# Side-chain edits in a minibinder designed against ribosomal protein bS16

The target was bS16, a protein of the small ribosomal subunit, from the Patescibacteria group. Its site comprised a strand surface (including Arg6, Leu7, Met9 and Phe18), neighbouring loops (Lys14, Pro16, Pro42 and Asn43) and a helical segment running from Asp68 to Ile73. All complexes were modelled, and all binding outcomes were predicted from them rather than measured.

Target sequence: MSASIRLSMMGKKKQPIFRIVVSETRYKRDGRPAAILGTYNPNITPPKLSLDKEAFEKWVKRGAIISDGLRKILPASPKRGEPEKNI

Starting binder sequence: SEEEERERLEQFKKEAYELYKRYKSKIDNPRVETLIAIMKEMLDDADDLEEVEDILEGMKSIAKNSLAGTEEALRIIEEYKREAKELYERFKNQ

Modelled complex:
Amino acid sequence: MSASIRLSMMGKKKQPIFRIVVSETRYKRDGRPAAILGTYNPNITPPKLSLDKEAFEKWVKRGAIISDGLRKILPASPKRGEPEKNI
Amino acid sequence: SEEEERERLEQFKKEAYELYKRYKSKIDNPRVETLIAIMKEMLDDADDLEEVEDILEGMKSIAKNSLAGTEEALRIIEEYKREAKELYERFKNQ
């Protein structure tokens, strides 16, 4: 059984914010996520990512596929003591 | 009619992926690449033209808010947006 972790746009058109959701690929796009893991606000600099890291890692260990869009906003490694540093 | 609709949707996804690949390959700006990837991901899940227009307007707003001062990046995003909308209209309105 496979699931994906992906972005879901919230309905505000002028300043969209994204939820990070788990969708089961079998049930596709009916708007019913298996879990909500966080949010991503790209309207500010630096962009703000809020992620339930523990839940995210559990889903990844269970084989969830990370979408391309989400993969590009995730930290590349846990090397930072500070979250995006002082950028 | 159902099979014809499925074939149109599959063709749309195939062409949308090729469009994304073309823009991904010519972008050196990671912020622009990220926005294009997000836009492609959102468009894959869109169910009608209104939803597509909401996605494209939102991504334009994000580009203006977060890429201000990088005019080339804004131009690339606008070009991708235009092509993606034209592609979607061709497949969903037919």

The starting design, a 94-residue helical minibinder, served as the first running best. Edited positions always belong to the binder, and their contact partners to the target.

## 1. L9W/I38M/E41R/D54N

Ile38, in helix 2, lay against target Leu7, Phe18 and Gly69, while Glu41 hydrogen-bonded to Ser67 and the backbone of Leu7 and Gly69. Asp54 formed a salt bridge with Lys13, and Leu9 had no stable partner. When these edits were introduced, predicted affinity fell sharply. The mutant could not be placed reliably. Arginine cannot accept hydrogen bonds as glutamate does, making E41R one plausible cause among the four.

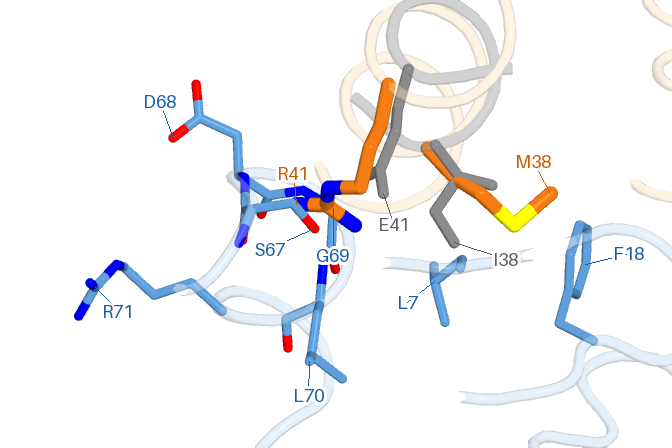
I38M/E41R laid onto the earlier pose near target Leu7, Phe18 and Ser67, with old side chains gray, new ones orange and target residues blue. The close-ups each come from a single predicted structure, whose polar contacts are dashed; only those that persist from model to model count as bonds in the text.

## 2. Y20W

Tyr20, in helix 1, only grazed target Asp68 and Lys72. With the running best as the baseline, Y20W raised predicted affinity, and it was carried forward. Trp20 made no persistent target contact. Elsewhere, binder Arg31 gained contact with Pro47, and binder Glu33 lost its salt bridge to Lys72. The larger ring may have acted indirectly, through packing within the binder.

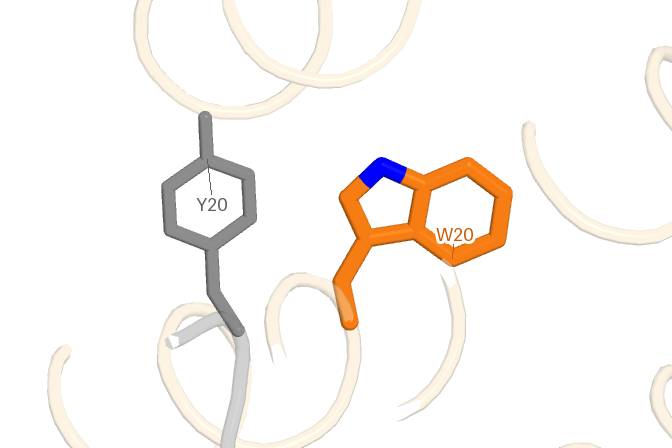
Y20W, with the old binder laid onto the new pose and no target residue close enough to draw.

## 3. A37L/M42Q/D45Y

Along helix 2, Ala37 touched target Lys72, Met42 rested on Leu7, Met9 and Phe18, and Asp45 formed a salt bridge with Arg6. Per the model, binding moved upward, and this mutant became the running best. Leu37 stayed against Lys72, Tyr45 lay against Arg6, and Gln42 kept the Phe18 contact while hydrogen-bonding to the backbone of Leu7 and Met9. An amide can satisfy exposed strand backbone, and an aromatic ring can stack on arginine, but the individual contributions were not separated.

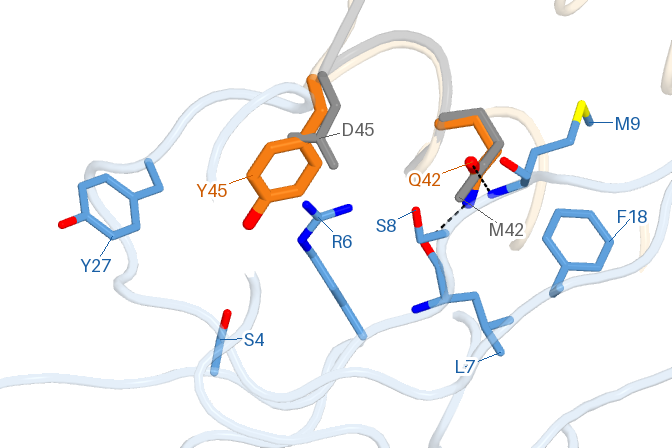
M42Q/D45Y near target Arg6, Leu7, Met9 and Phe18.

## 4. L37H/S61Q/N65Y

Leu37 contacted target Lys72. In helix 3, Ser61 hydrogen-bonded to the Lys13 backbone and touched Lys14 and Pro16, while Asn65 hydrogen-bonded to Asn43 and the Lys14 backbone. Once the edits were made, the predicted interaction was undermined. His37, Gln61 and Tyr65 still touched Lys72, Lys14 and Asn43, respectively, but those hydrogen bonds disappeared. Short polar side chains probably suited these loops better.

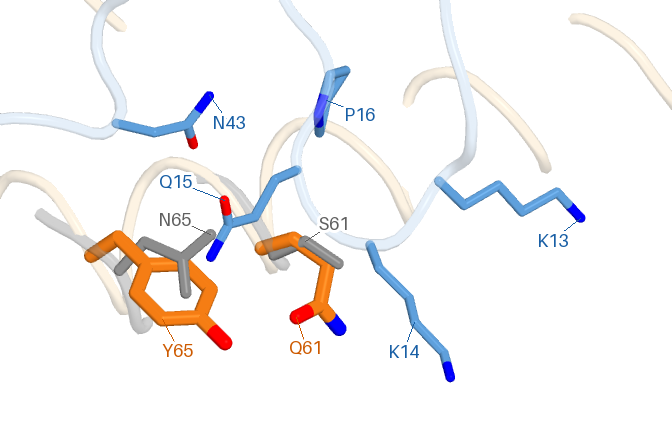
S61Q/N65Y near target Lys13, Lys14, Pro16 and Asn43.

## 5. R31W/E41N/Q42L/N65Y

All four original residues hydrogen-bonded to the target backbone: Arg31 at Pro42 and Ile87, Glu41 at Leu7 and Gly69, Gln42 at Leu7 and Met9, and Asn65 at Lys14. Against the running best, the mutant lost heavily on predicted affinity. No dependable binding mode emerged, possibly because so many polar anchors changed together.

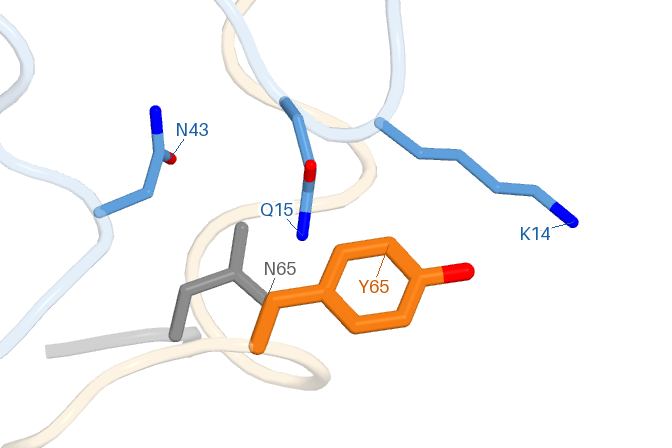
N65Y laid onto the earlier pose near target Lys14, Gln15 and Asn43.

## 6. R31Q/D47R/E51Y/S66D

Besides its backbone bonds, Arg31 touched target Pro47. Asp47, in a loop, paired with Arg29, Ser66 contacted Asn43, and Glu51 had no regular partner. With these edits in the binder, predicted affinity dropped steeply. Gln31 disengaged, Asp66 only brushed Pro42, and binder Asn65 lost its bond to Lys14. Arg47 and Tyr51 reached the backbone of Asp30 and Met9, respectively, apparently without compensating. Reversing the charge beside target Arg29 may also have hurt.

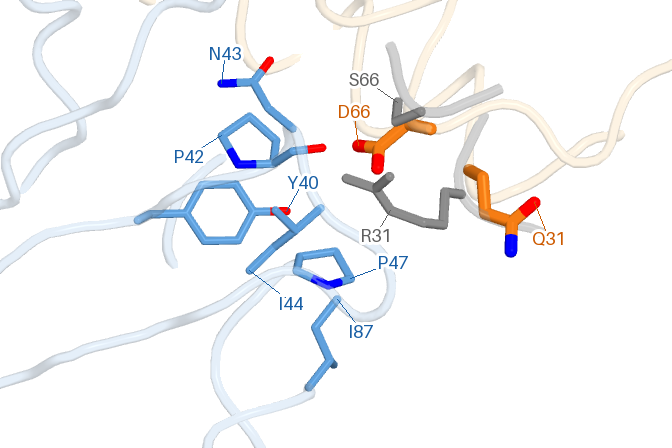
R31Q/S66D near target Pro42, Asn43, Pro47 and Ile87.

## 7. I77L

Ile77, in helix 4, had no lasting contact with the target. Relative to the running best, I77L lowered predicted affinity. Leu77 also stayed off the interface, while binder Arg31, Glu33 and Glu41 gained contacts with Thr45, Lys72 and Asp68, respectively. The contacts did not explain the decline.

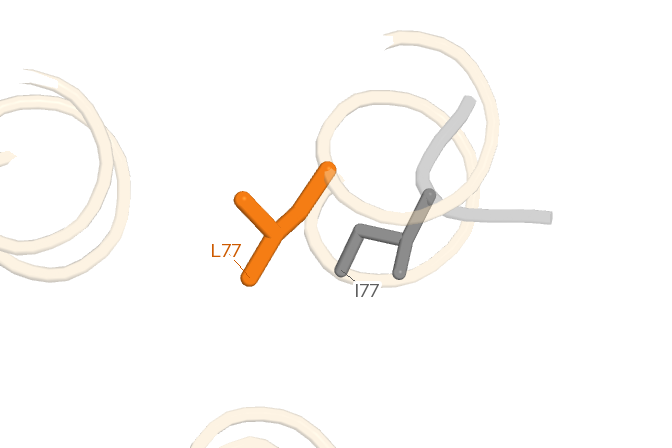
I77L, with the old binder laid onto the new pose and no target residue near enough to draw.

## 8. E41M/D47Y/I62M

Glu41 held its hydrogen bonds around target Ser67, Asp47 paired with Arg29, and Ile62 sat against Pro16, Phe18 and Pro42. Modelled binding after these edits moved far downward. The binder's position became uncertain. Loss of two carboxylates, or of isoleucine's branched fit in a hydrophobic patch, could have been responsible.

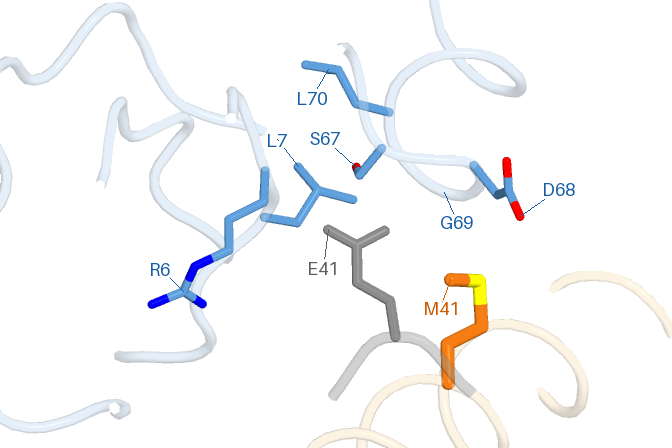
E41M laid onto the earlier pose near target Leu7, Ser67 and Gly69.

## 9. I38M/E41Q/Y45F/M59E

Ile38 contacted target Leu7 and Phe18, Glu41 bonded to Leu7, Ser67 and Gly69, Tyr45 lay against Arg6, and Met59 skimmed Phe18. Once these edits were made, the predicted interaction was severely weakened. No reliable complex was obtained. Glutamine keeps glutamate's size but not its charge, which may have mattered, as may the new charge at position 59 beside a hydrophobic surface.

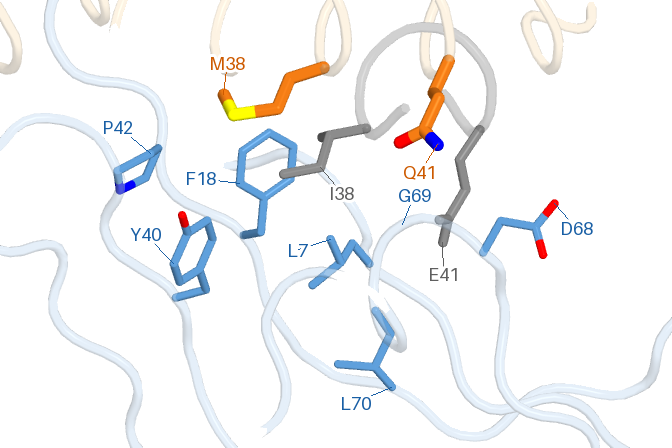
I38M/E41Q laid onto the earlier pose near target Leu7, Phe18 and Gly69.

## 10. L37T/Y45I/N65Y

Leu37 and Tyr45 rested on target Lys72 and Arg6, and Asn65 bridged Lys14 and Asn43. Against the running best, this mutant lost on predicted affinity. Thr37 touched Asp68 and Lys72, and Ile45 touched Arg6 and Arg29. Tyr65 exchanged both asparagine hydrogen bonds for one to Gln15, and binder Ser61 no longer lay against Lys14. As in mutant 4, tyrosine may have been too bulky between the loops.

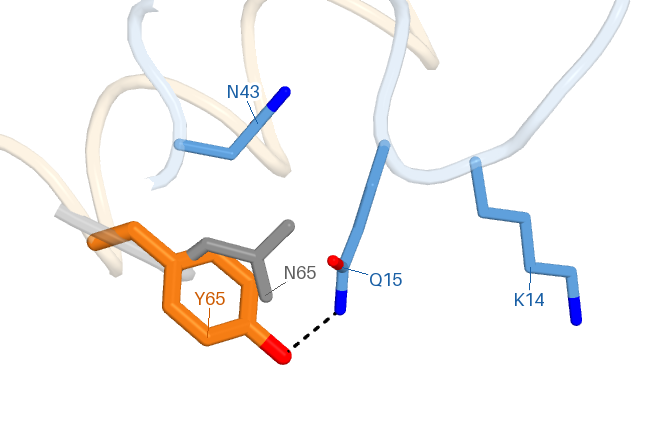
N65Y near target Lys14, Gln15 and Asn43.

## 11. L43F/D54E/I55V/K81I

Leu43 (helix 2), Asp54 (helix 3) and Lys81 (helix 4) had no consistent target contacts in the running best, and Ile55 only grazed Met9. When these edits were introduced, predicted affinity rose markedly, and all four were carried forward. Phe43 and Ile81 remained off the interface, Glu54 and Val55 lightly touched Met9, and binder Ser66 gained a hydrogen bond to the Pro42 backbone. Such modest changes hardly accounted for the gain, although better packing within the binder may have contributed.

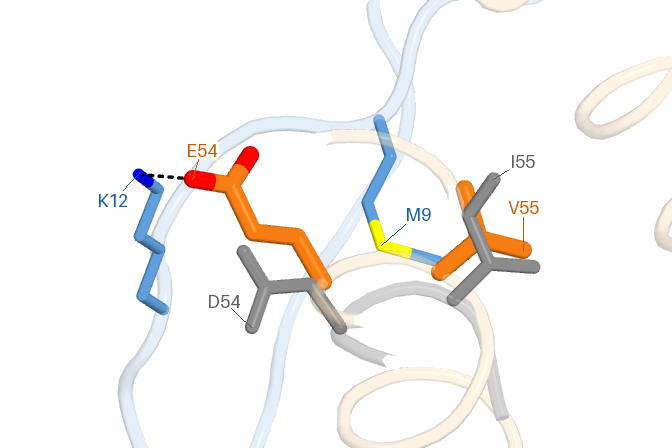
D54E/I55V near target Met9 and Lys12.

## 12. R31S/L35F/E41Y/E54M

Glu41 now hydrogen-bonded to target Ser67 and the backbone of Asp68 and Gly69, despite the nearby Asp68 charge. The others made only glancing contacts: Arg31 with Thr45 and Pro47, Leu35 with Pro42, and Glu54 with Met9. Compared with the running best, the edits greatly lowered predicted affinity. The binder adopted a different pose, with Tyr41 against Met10 and Gly11, and Met54 against Arg32 and Pro33. Removing the Glu41 anchor may have allowed this relocation.

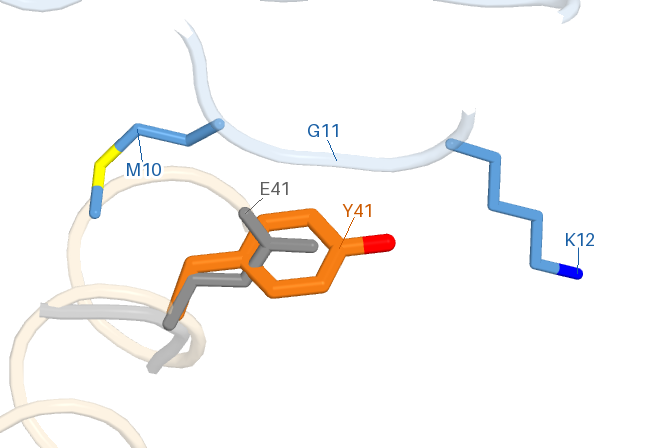
E41Y near target Met10, Gly11 and Lys12, with the old binder laid onto the new pose.

## 13. E41R/A46V/E54A/I62M

Glu41 engaged target Ser67 to Gly69, and Ile62 the patch of Pro16, Phe18 and Pro42. Glu54 brushed Met9, and the loop residue Ala46 had no stable partner. Per the model, binding moved sharply downward. No trustworthy pose was found. Although arginine could in principle pair with target Asp68, hydrogen bonding to the adjacent backbone seemed more important.

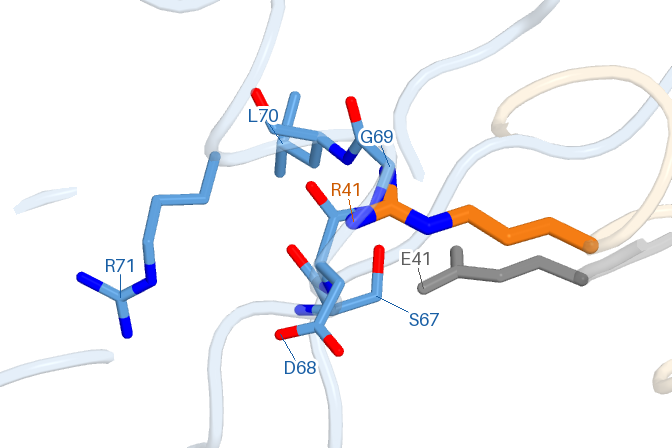
E41R laid onto the earlier pose near target Ser67, Asp68 and Gly69.

## 14. E54A

Glu54 made only marginal contact with target Met9. Once E54A was made, the predicted interaction was roughly preserved, and the running best was retained. Ala54 lay against Lys12. The carboxylate thus appeared dispensable, suggesting that the loss in mutant 13 came from its other edits.

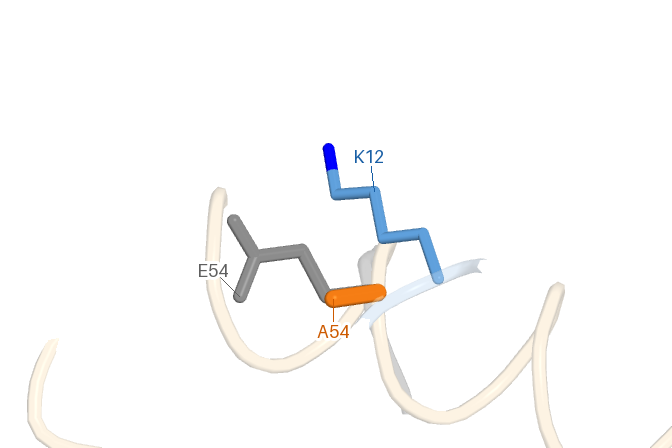
E54A near target Lys12.

## 15. L37A/I38T/E41R

Leu37 now covered target Asp68, Gly69 and Lys72, Ile38 contacted Leu7 and Phe18, and Glu41 bonded to Ser67 through Gly69. Against the running best, the mutant lost by a wide margin on predicted affinity. It could not be positioned with confidence. Trimming two hydrophobic side chains while reversing the charge at position 41 probably removed much of the grip of helix 2.

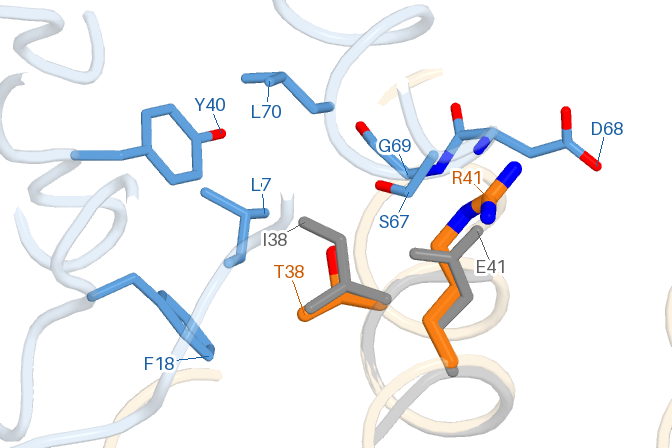
I38T/E41R laid onto the earlier pose near target Leu7, Phe18, Ser67 and Gly69.

## 16. L37Y/M59F/I62S

Leu37 lay against target Asp68, Gly69 and Lys72, Met59 against Met9, and Ile62 against Pro16, Phe18 and Pro42. When these edits were put into the binder, predicted affinity fell substantially. The pose shifted, none of the new residues held a target contact, and binder Thr34 and Asn65 lost interactions with Lys72 and Lys14, respectively. Serine was probably too small and polar for its patch, and the two rings may have fitted poorly.

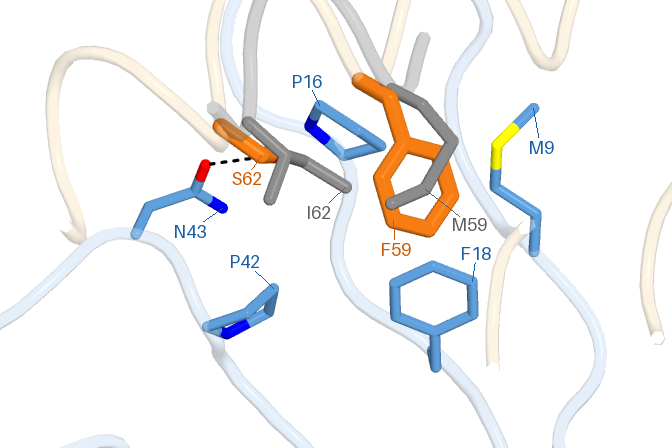
M59F/I62S near target Met9, Pro16, Phe18 and Pro42.

## The final design and the target's preferences

Mutant 11 was the overall best, combining Y20W, A37L/M42Q/D45Y and L43F/D54E/I55V/K81I. Its interface was modelled confidently, and its predicted binding far exceeded that of the starting design.

Final binder sequence: SEEEERERLEQFKKEAYELWKRYKSKIDNPRVETLILIMKEQFDYADDLEEVEEVLEGMKSIAKNSLAGTEEALRIIEEYIREAKELYERFKNQ

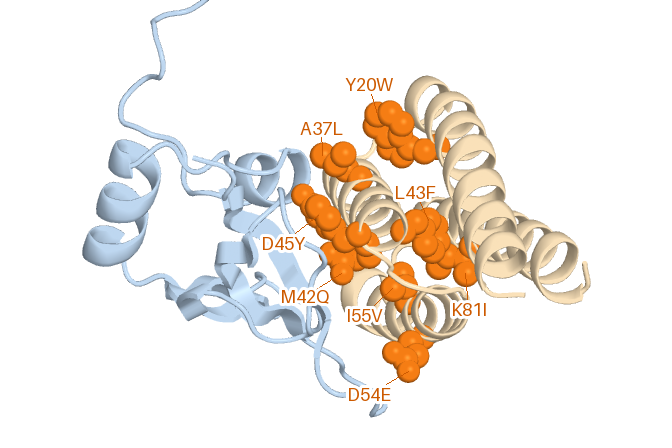
The final complex, with the target pale blue, the binder pale orange and side chains that differ from the start as orange spheres.

The predictions favored an interface carried by binder helices 2 and 3. Aliphatic side chains at 38, 59 and 62 covered the hydrophobic surface around target Phe18, while leucine at 37 and tyrosine at 45 met Lys72 and Arg6. Polar residues engaged the target backbone: glutamate at 41 beside Ser67 to Gly69, glutamine at 42 along the strand, and asparagine at 65 and serine at 66 at the loops. Position 54 tolerated alanine, whereas edits away from the interface moved predicted binding in either direction.

The predictions argued most strongly against replacing binder Glu41, since every mutant lacking it fared far worse. They also disfavored replacing Ile38 or Ile62 and placing tyrosine at 65. None of these positions was edited alone, so these preferences remained inferences from combined edits.